The target was thioredoxin from Buchnera aphidicola, a small protein of the family that carries out thiol-disulfide exchange. The site combined loops with short stretches of helix, and the binder was an antibody Fv, numbered here sequentially along each chain.

Target sequence: MKKNFKNLTDENFKKYILNSKKNYILVDFWASWCAPCQALSLVLEDIYNEYKKKLKIVKVDIEKNSKTVLKYSIQSIPTLILFKNNKILDKNVGSSTKEKLKLFLNQHIK

Starting design: VH: QVQLVQSGAEVKKPGASVKVSCKAFGYTFTDHTMHWVRQAPGQGLEWVGWIDPYAGVTNYAQKFQGRVTMTRDTSISTAYMELSRLRSDDTAVYYCARLSGTYHAFDIWGQGTMVTVSS VL: DIQMTQSPSSVSASVGDRVTIACRASESVYSQRNWYQQRPGKAPQLLIYAASSLASGVPSRFSGSGSGTDFTLTINSLQPEDFATYYCQQTGVFTYTFGGGTKLEIK

Backbone model:
């Protein structure tokens, strides 16, 4: 089942991260021209239901959000950043398999 | 019709500054990053940097850090590049180019502005 | 930083010939691979994006290919208007790098 994750912007990113105290937040940095980004998005859709009680998945388009991209030094895409309590817990650069992504999340989400 | 129109040629002495303008037509100026590329006579293309005209955020090639400033005026859809402490090896044609967010390529180029630095 | 090696630096060829121009990037991760044509005295124009996709209005005698660090531009059956300088480009999220250029001259 297809899931459309919310795209954050330079204007609302900081506020969203600050206000999401109960949830882990996984931020997917992407662009429309990035084929590995589209593949990763499908993996995220596939696993989302397993984590949805504790995890929010959101996206940042690197073509539209230069301030956020520079703030987090996003030098390549796809890049995933995991937040909790307004802090970065972990970062994944590059594409990922379903199995690797679950390992990444399970290290942090209880 | 989509186009970029640049300011005219400049002749400068070493140590001076130059400011080149690039006016956008036929598209939403703030939707695309604007890039600057230069070409010395008989030489290849050299990327200088970009500005995001919506946010005003910039990124410069390391070679130009501290000497280049990119700005814009969104009310007139115009980007600017200022290069300071000019040297003779800054003599070049300076182009502005629009980044297509769909293609991630420079799909529209200005006509170029010749900047000559001579004593 | 990404470095781009473009070869050859110049080619002499005749109308009707086939020419291949190569680029090698020092890294291939998270980049688009583009080609630009610059006719004498003119601004560059986008020729190919995403390694193999032709820009609007570009004749089918142009083709691009490649993956990873290596990519090529091929011109089949050269026409008089094809004598120009060609630049490859690799783009990252922050930075943009051109190859050194290949000047295609009539022989």
């Amino acid at each position: 089942m297809k899931k459309n994750f919310k795209n954050l912007t330079d204007e609302n990113f900081k506020k969203y991260i600050l206000n999401s105290k109960k949830n882990y937040i996984l931020v997917d940095f992407w662009a429309s021209w990035c084929a590995p980004c589209q593949a990763l998005s499908l993996v995220l859709e596939d696993i989302y239901n397993e984590y949805k009680k504790k995890l929010k998945i959101v996206k940042v388009d690197i073509e539209k959000n230069s301030k956020t991209v520079l703030k987090y030094s996003i030098q390549s895409i796809p890049t995933l950043i995991l937040f909790k309590n307004n802090k970065i817990l972990d970062k994944n650069v590059g594409s990922s398999t379903k199995e690797k992504l679950k390992l990444f999340l399970n290290q942090h989400i209880k | 019709q989509v186009q970029l129109v640049q300011s005219g040629a400049e002749v400068k002495k070493p140590g001076a500054s130059v400011k080149v303008s690039c006016k956008a037509f036929g598209y939403t100026f703030t939707d695309h990053t604007m890039h600057w590329v230069r070409q010395a006579p008989g030489q290849g293309l050299e990327w200088v940097g970009w500005i995001d005209p919506y946010a005003g955020v910039t990124n410069y090639a390391q070679k130009f850090q501290g000497r280049v400033t990119m700005t814009r005026d969104t009310s007139i859809s115009t980007a600017y590049m200022e290069l300071s402490r000019l040297r003779s090896d800054d003599t070049a044609v300076y182009y502005c180019a629009r980044l297509s967010g769909t293609y991630h390529a420079f799909d529209i180029w200005g006509q170029g502005t010749m900047v000559t630095v001579s004593s | 930083d990404i470095q781009m090696t473009q070869s050859p630096s110049s080619v002499s060829a005749s109308v009707g010939d086939r020419v291949t121009i190569a680029c090698r990037a020092s890294e291939s991760v998270y980049s688009q691979r583009n080609w630009y044509q610059q006719r004498p005295g003119k601004a560059p124009q986008l020729l190919i994006y995403a390694a193999s996709s032709l820009a609007s209005g570009v004749p089918s005698r142009f083709s691009g290919s490649g993956s990873g660090t290596d990519f090529t531009l091929t011109i089949n059956s050269l026409q008089p208007e094809d004598f120009a300088t060609y630049y490859c480009q690799q783009t990252g999220v922050f930075t943009y790098t051109f190859g050194g250029g290949t000047k295609l001259e009539i022989k």

On the target, the loops contributed Glu11, Trp33, Cys34, Ile62 to Lys64 and Ser73 to Ile77, and the helices Ala35, Pro36, Ser66, Lys67, Val69 and Leu70. Each variant was built on the best design so far, the incumbent, and ranked against it. All structures and changes in binding described here were predicted by computation, and none was measured.

The binder bearing heavy-chain Gly101Arg and light-chain Tyr96Phe was predicted to bind better than the starting design. In CDR-H3, the glycine had only grazed the target, whereas the arginine lay against target Glu63 and Lys64, despite sharing the lysine's charge. Light-chain position 96 made no lasting contact in either form. The arginine was therefore the likelier contributor, although the pair was not separated here. Both substitutions were carried forward.

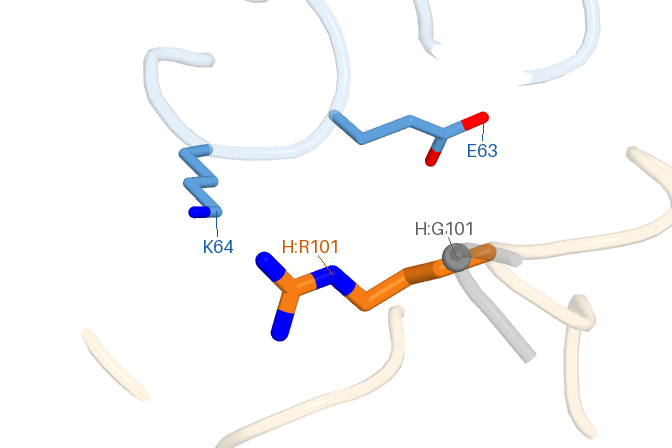
Heavy-chain Gly101Arg is shown with target Glu63 and Lys64, with the old side chain in gray, the new one in orange and the target's residues in blue. Throughout, dashed lines are the polar contacts of just the one model drawn; the description keeps to bonds found in a majority of the models.

The predicted affinity of the heavy-chain Tyr54Trp variant was about the same as the incumbent's. Both aromatic side chains merely brushed target Glu11 from CDR-H2, so the larger ring apparently found no further surface to cover. Tyrosine was retained.

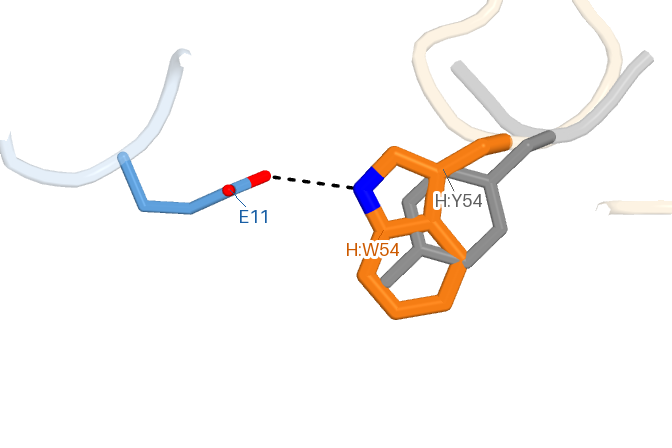
Heavy-chain Tyr54Trp is shown with target Glu11.

The binder was changed by heavy-chain Arg101Trp and His104Gln, and what followed was a severe impairment of modelled binding. In the incumbent, heavy-chain His104 rested on target Trp33 and hydrogen-bonded to target Glu63, which the arginine also touched. The variant could not be placed reliably on the target, so its contacts were unknown, and the loss could not be apportioned between the substitutions. Neither was kept.

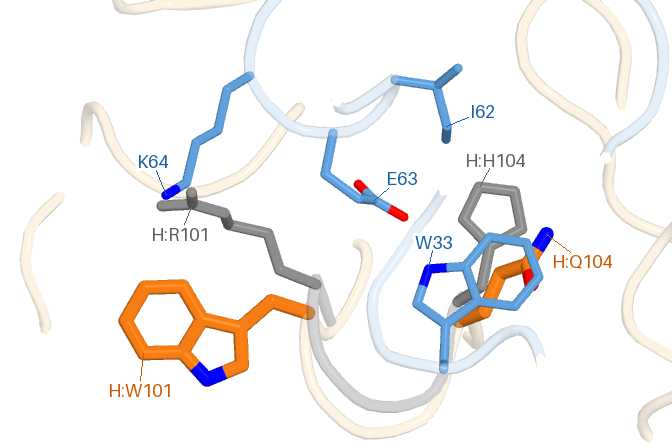
Heavy-chain Arg101Trp and His104Gln are laid onto the earlier design's pose, beside target Trp33, Ile62, Glu63 and Lys64.

Binding was computed for heavy-chain His104Asn alone, and the result was a large loss relative to the incumbent. No dependable bound structure emerged. Asparagine can form hydrogen bonds, but it is shorter than histidine and has no aromatic ring, so it probably could not cover target Trp33 while reaching target Glu63. The histidine stayed.

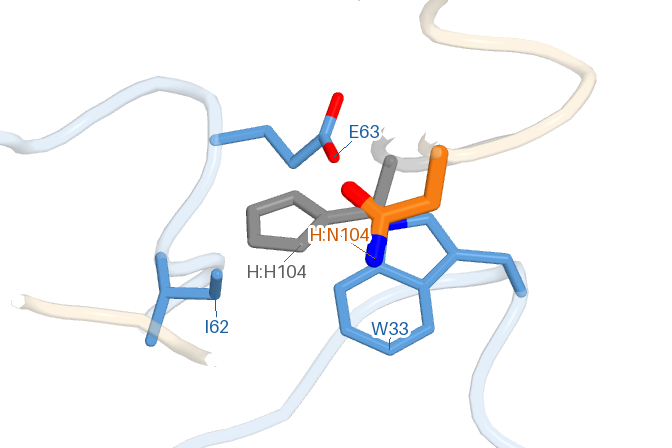
Heavy-chain His104Asn is shown with target Trp33, Ile62 and Glu63.

With heavy-chain Arg101Pro and His104Asn in place, the binder was predicted to fall far short of the incumbent. Its position on the target was again uncertain. Proline restricts the backbone and might have distorted CDR-H3, but the asparagine had already produced a large loss by itself, so this rejected variant said little about proline.

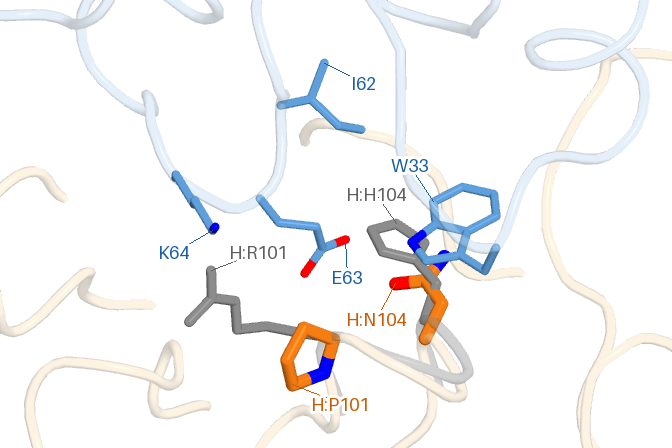
Heavy-chain Arg101Pro and His104Asn are shown with target Trp33, Ile62, Glu63 and Lys64.

The binder bearing heavy-chain Arg101Ser and light-chain Val29Lys was expected to hold the target less well than the incumbent. Serine gave up the arginine's packing against target Glu63 and Lys64 and, like the original glycine, only skimmed target Ser32, Trp33 and Glu63. In CDR-L1, the lysine lost the valine's faint contact with target Ser76. Either change could have contributed, and both were discarded.

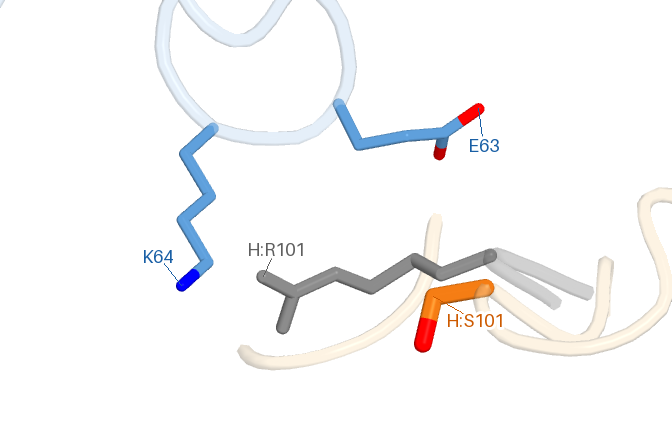
Heavy-chain Arg101Ser is shown with target Glu63 and Lys64.

The computed affinity of the light-chain Ser31Gly variant was essentially that of the incumbent. Serine and glycine alike lay at the fringe of target Trp33, suggesting that the hydroxyl group mattered little. Neighbouring light-chain Tyr30 gained packing against target Ile77, but without net benefit, and the substitution was not adopted.

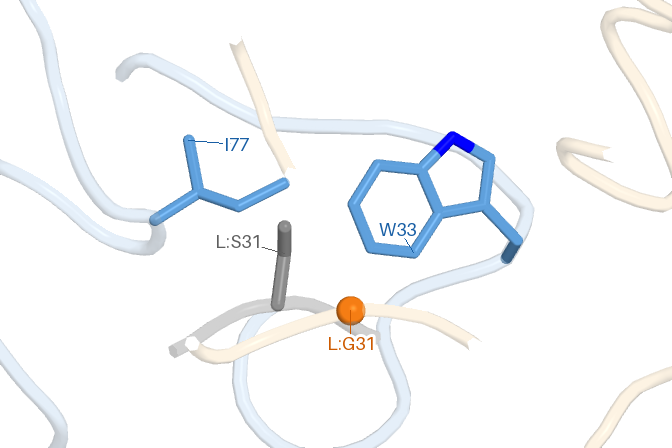
Light-chain Ser31Gly is shown with target Trp33 and Ile77.

When the binder was changed by heavy-chain Arg101Asn, predicted binding was impaired. Packing against target Glu63 and Lys64 gave way to the same glancing contacts seen with glycine and serine. As a single substitution, this gave direct support for keeping the arginine, whose length probably let it lie along a surface that short side chains could hardly reach.

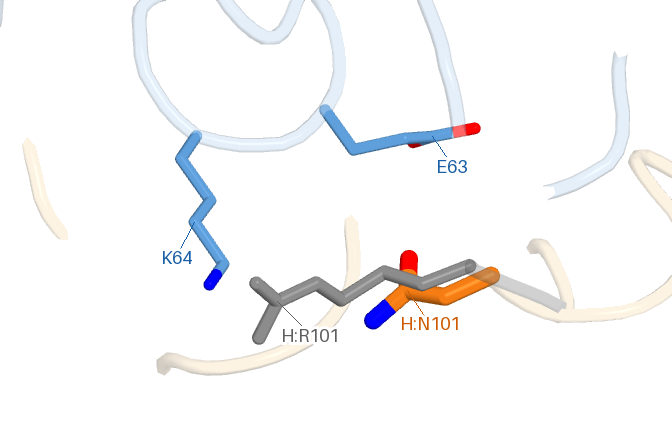
Heavy-chain Arg101Asn is shown with target Glu63 and Lys64.

Binding was modelled for the variant carrying heavy-chain Arg101Lys and His104Arg, and the result was a loss relative to the incumbent. The new arginine still lay on target Trp33 and formed a salt bridge with target Glu63, while the lysine made only marginal contact with those residues. Positive charge at both positions thus seemed insufficient to replace the incumbent's fit. The separate effects remained unresolved, and the pair was dropped.

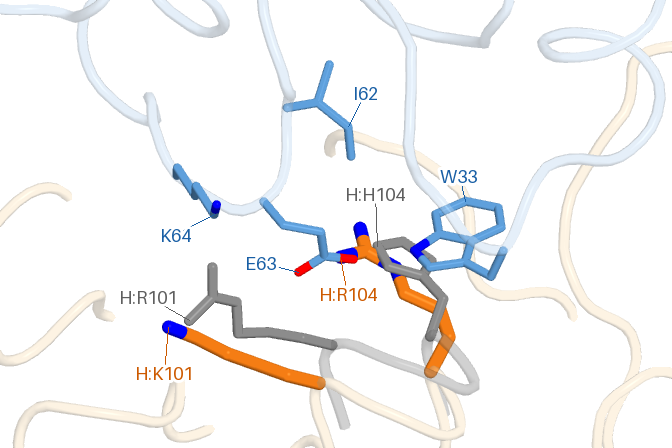
Heavy-chain Arg101Lys and His104Arg are shown with target Trp33, Ile62, Glu63 and Lys64.

With light-chain Val93Asp in place, the binder greatly underperformed the incumbent in predicted binding. The CDR-L3 valine had nestled among target Ile62, Ile74, Gln75, Ser76 and Ile77, its backbone hydrogen-bonded to that of Gln75. The aspartate variant yielded no trustworthy complex. A plausible cause was the cost of stripping water from a carboxylate to place it among isoleucines. Valine was retained.

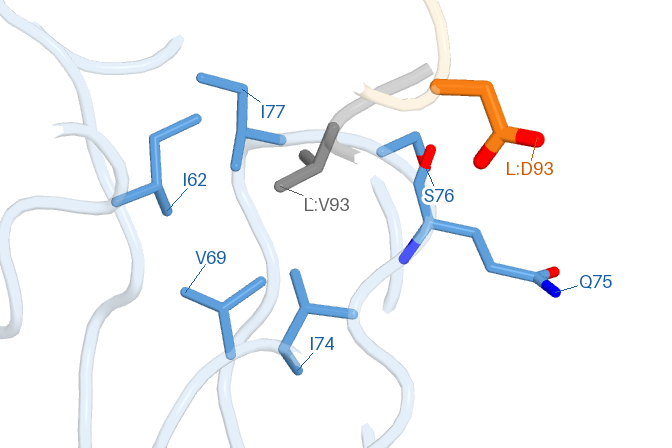
Light-chain Val93Asp is shown with target Ile62, Val69, Ile74, Gln75, Ser76 and Ile77.

The binder bearing heavy-chain Leu99Arg was predicted to bind about as well as the incumbent. Leucine had scarcely reached target Glu63, whereas arginine formed a salt bridge with it. The attraction may have been offset by the cost of desolvating the charges and ordering a flexible side chain. The incumbent was unchanged.

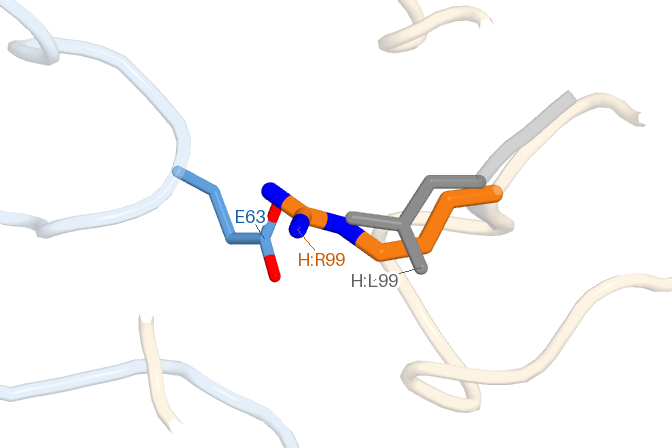
Heavy-chain Leu99Arg is shown with target Glu63.

The modelled affinity of the light-chain Gln32Met variant was level with the incumbent's. Glutamine and methionine, which are similar in length, both leaned against target Trp33. This contact seemed to depend more on shape than on the polar amide, and the glutamine was left in place.

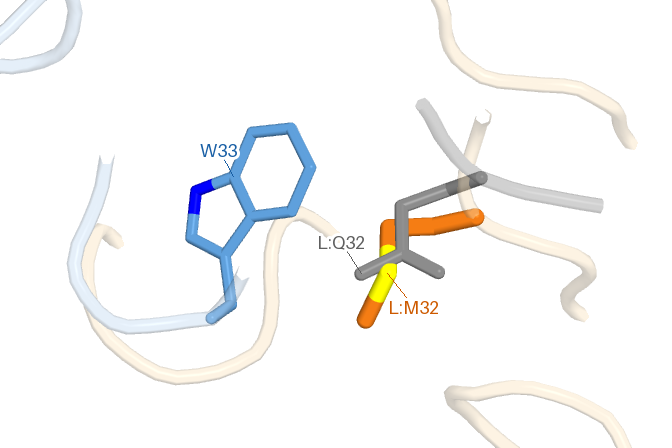
Light-chain Gln32Met is shown with target Trp33.

The binder was changed by light-chain Phe94Leu, and what followed was a large enhancement of predicted binding. Both residues contacted target Leu70, Ser73 and Ile74, but leucine engaged target Val69 in place of Gln75. The smaller, branched side chain may have fitted this aliphatic patch better than a rigid ring. Elsewhere, heavy-chain Arg101 gained a hydrogen bond to the backbone of target Glu63, and its charge no longer lay close to target Lys64. This variant became the incumbent.

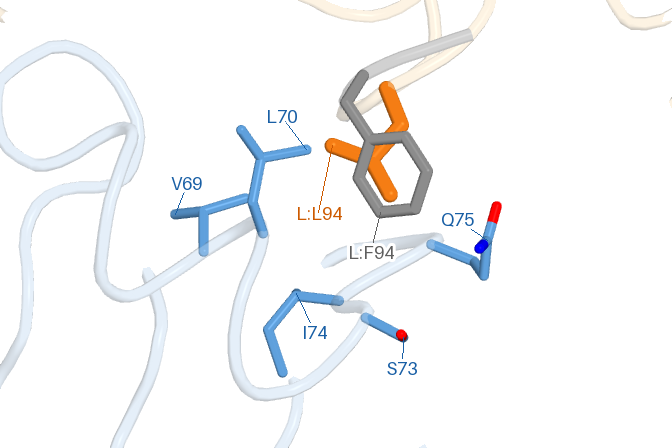
Light-chain Phe94Leu is shown with target Val69, Leu70, Ser73, Ile74 and Gln75.

Binding was computed for the light-chain Thr91Ala variant, and the result was a gain over the incumbent. Neither residue made persistent contact with the target, and heavy-chain Arg101 lost its hydrogen bond to the backbone of target Glu63, so the contacts did not explain the gain. An indirect effect on the conformation of CDR-L3 was possible. The substitution was carried forward.

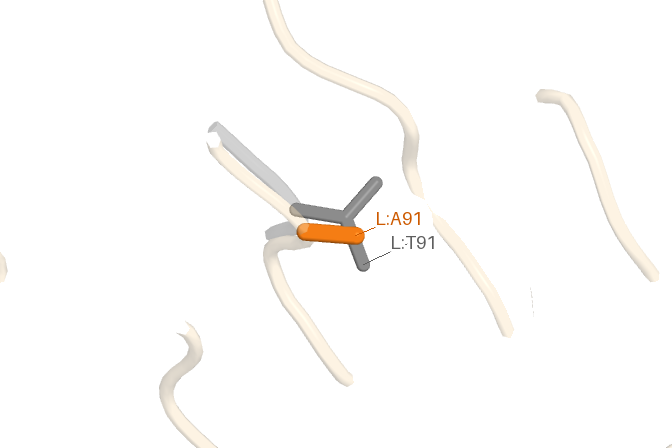
Light-chain Thr91Ala is shown, with no target residue near enough to be drawn.

With heavy-chain Thr102Glu in place, the binder matched the incumbent in predicted binding. Each side chain had only a tenuous contact with target Trp33, and the added charge found no partner on the target, presumably remaining in water. Threonine was kept.

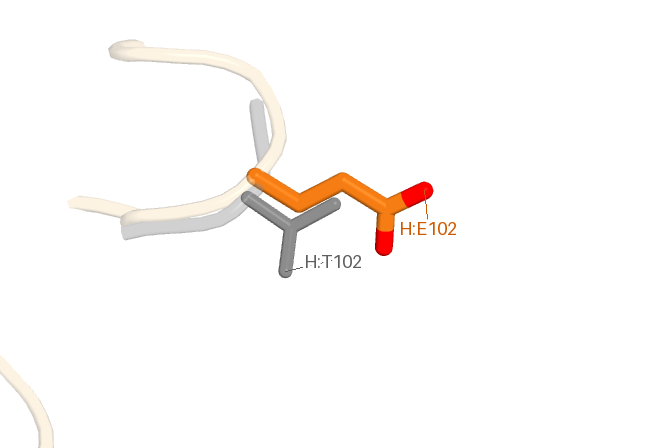
Heavy-chain Thr102Glu is shown, with no target residue within drawing range.

The binder bearing heavy-chain Asn59Leu was expected to hold the target about as well as the incumbent. Both side chains sat against target Leu70. Pairing two leucines might have seemed favourable, but it engaged no additional target residue, and the substitution was not taken up.

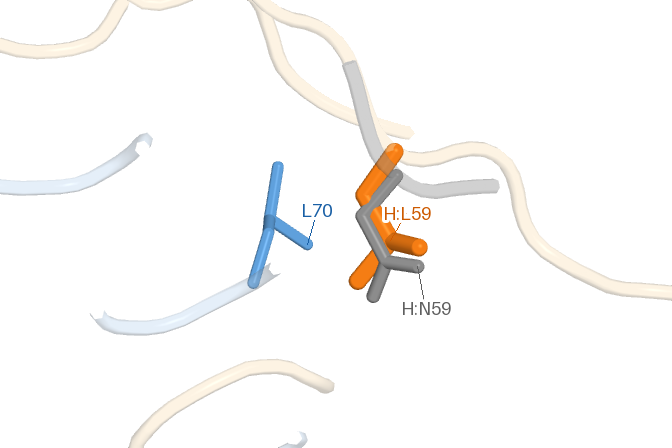
Heavy-chain Asn59Leu is shown with target Leu70.

The predicted affinity of the light-chain Val93Tyr variant was far lower than the incumbent's. Tyrosine preserved most of the valine's contacts, reached target Trp33 and hydrogen-bonded to the backbone of target Ile77, but it lost target Ile74. The ring was probably too bulky to settle where valine had, and its new interactions did not compensate. The variant was rejected.

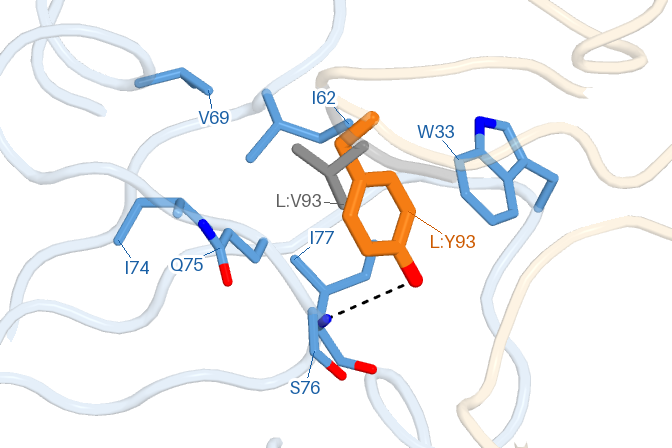
Light-chain Val93Tyr is shown with target Trp33, Ile62, Val69, Ile74, Gln75, Ser76 and Ile77.

The best design of the series carried heavy-chain Gly101Arg together with light-chain Thr91Ala, Phe94Leu and Tyr96Phe, and was predicted to bind far better than the starting design, with a confidently modelled interface.

Final design: VH: QVQLVQSGAEVKKPGASVKVSCKAFGYTFTDHTMHWVRQAPGQGLEWVGWIDPYAGVTNYAQKFQGRVTMTRDTSISTAYMELSRLRSDDTAVYYCARLSRTYHAFDIWGQGTMVTVSS VL: DIQMTQSPSSVSASVGDRVTIACRASESVYSQRNWYQQRPGKAPQLLIYAASSLASGVPSRFSGSGSGTDFTLTINSLQPEDFATYYCQQAGVLTFTFGGGTKLEIK

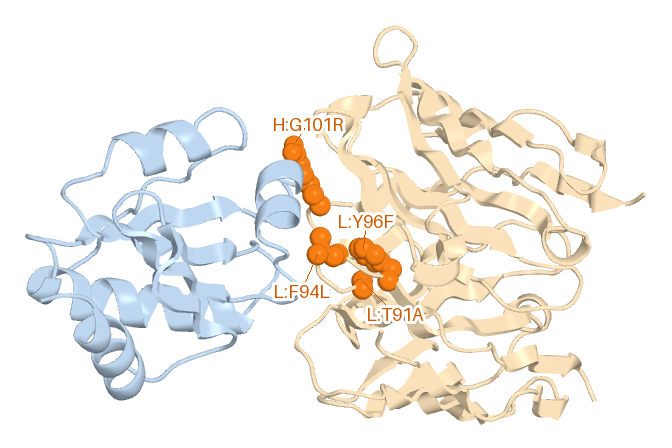
The whole final complex is shown with the target in pale blue, the binder in pale orange and the side chains that differ from the start as orange spheres.

Taken together, the predictions favoured compact aliphatic side chains in CDR-L3: light-chain Val93 against target Ile62 and the Ile74 to Ile77 loop, and light-chain Leu94 against target Val69, Leu70 and Ile74. In CDR-H3 they favoured heavy-chain His104, which combined packing on target Trp33 with a hydrogen bond to target Glu63, and the long heavy-chain Arg101 along target Glu63 and Lys64. Alanine was preferred to threonine at light-chain position 91, outside direct contact.

Around this core, light-chain Tyr30 and Gln32 covered target Trp33, while heavy-chain Trp50, Asp52, Val57 and Asn59 met the target helix bearing Ser66 and Leu70. Heavy-chain Tyr54 hydrogen-bonded to target Glu11 in the final model. The substitutions tried at heavy-chain positions 54, 59, 99 and 102 and light-chain positions 31 and 32 were tolerated without benefit.

The predictions argued against a negative charge or a bulky ring at light-chain position 93, an amide in place of heavy-chain His104, and a short side chain at heavy-chain position 101. An added salt bridge or hydrogen bond was no assurance of better predicted binding, which appeared to depend more on how closely the central side chains fitted the target.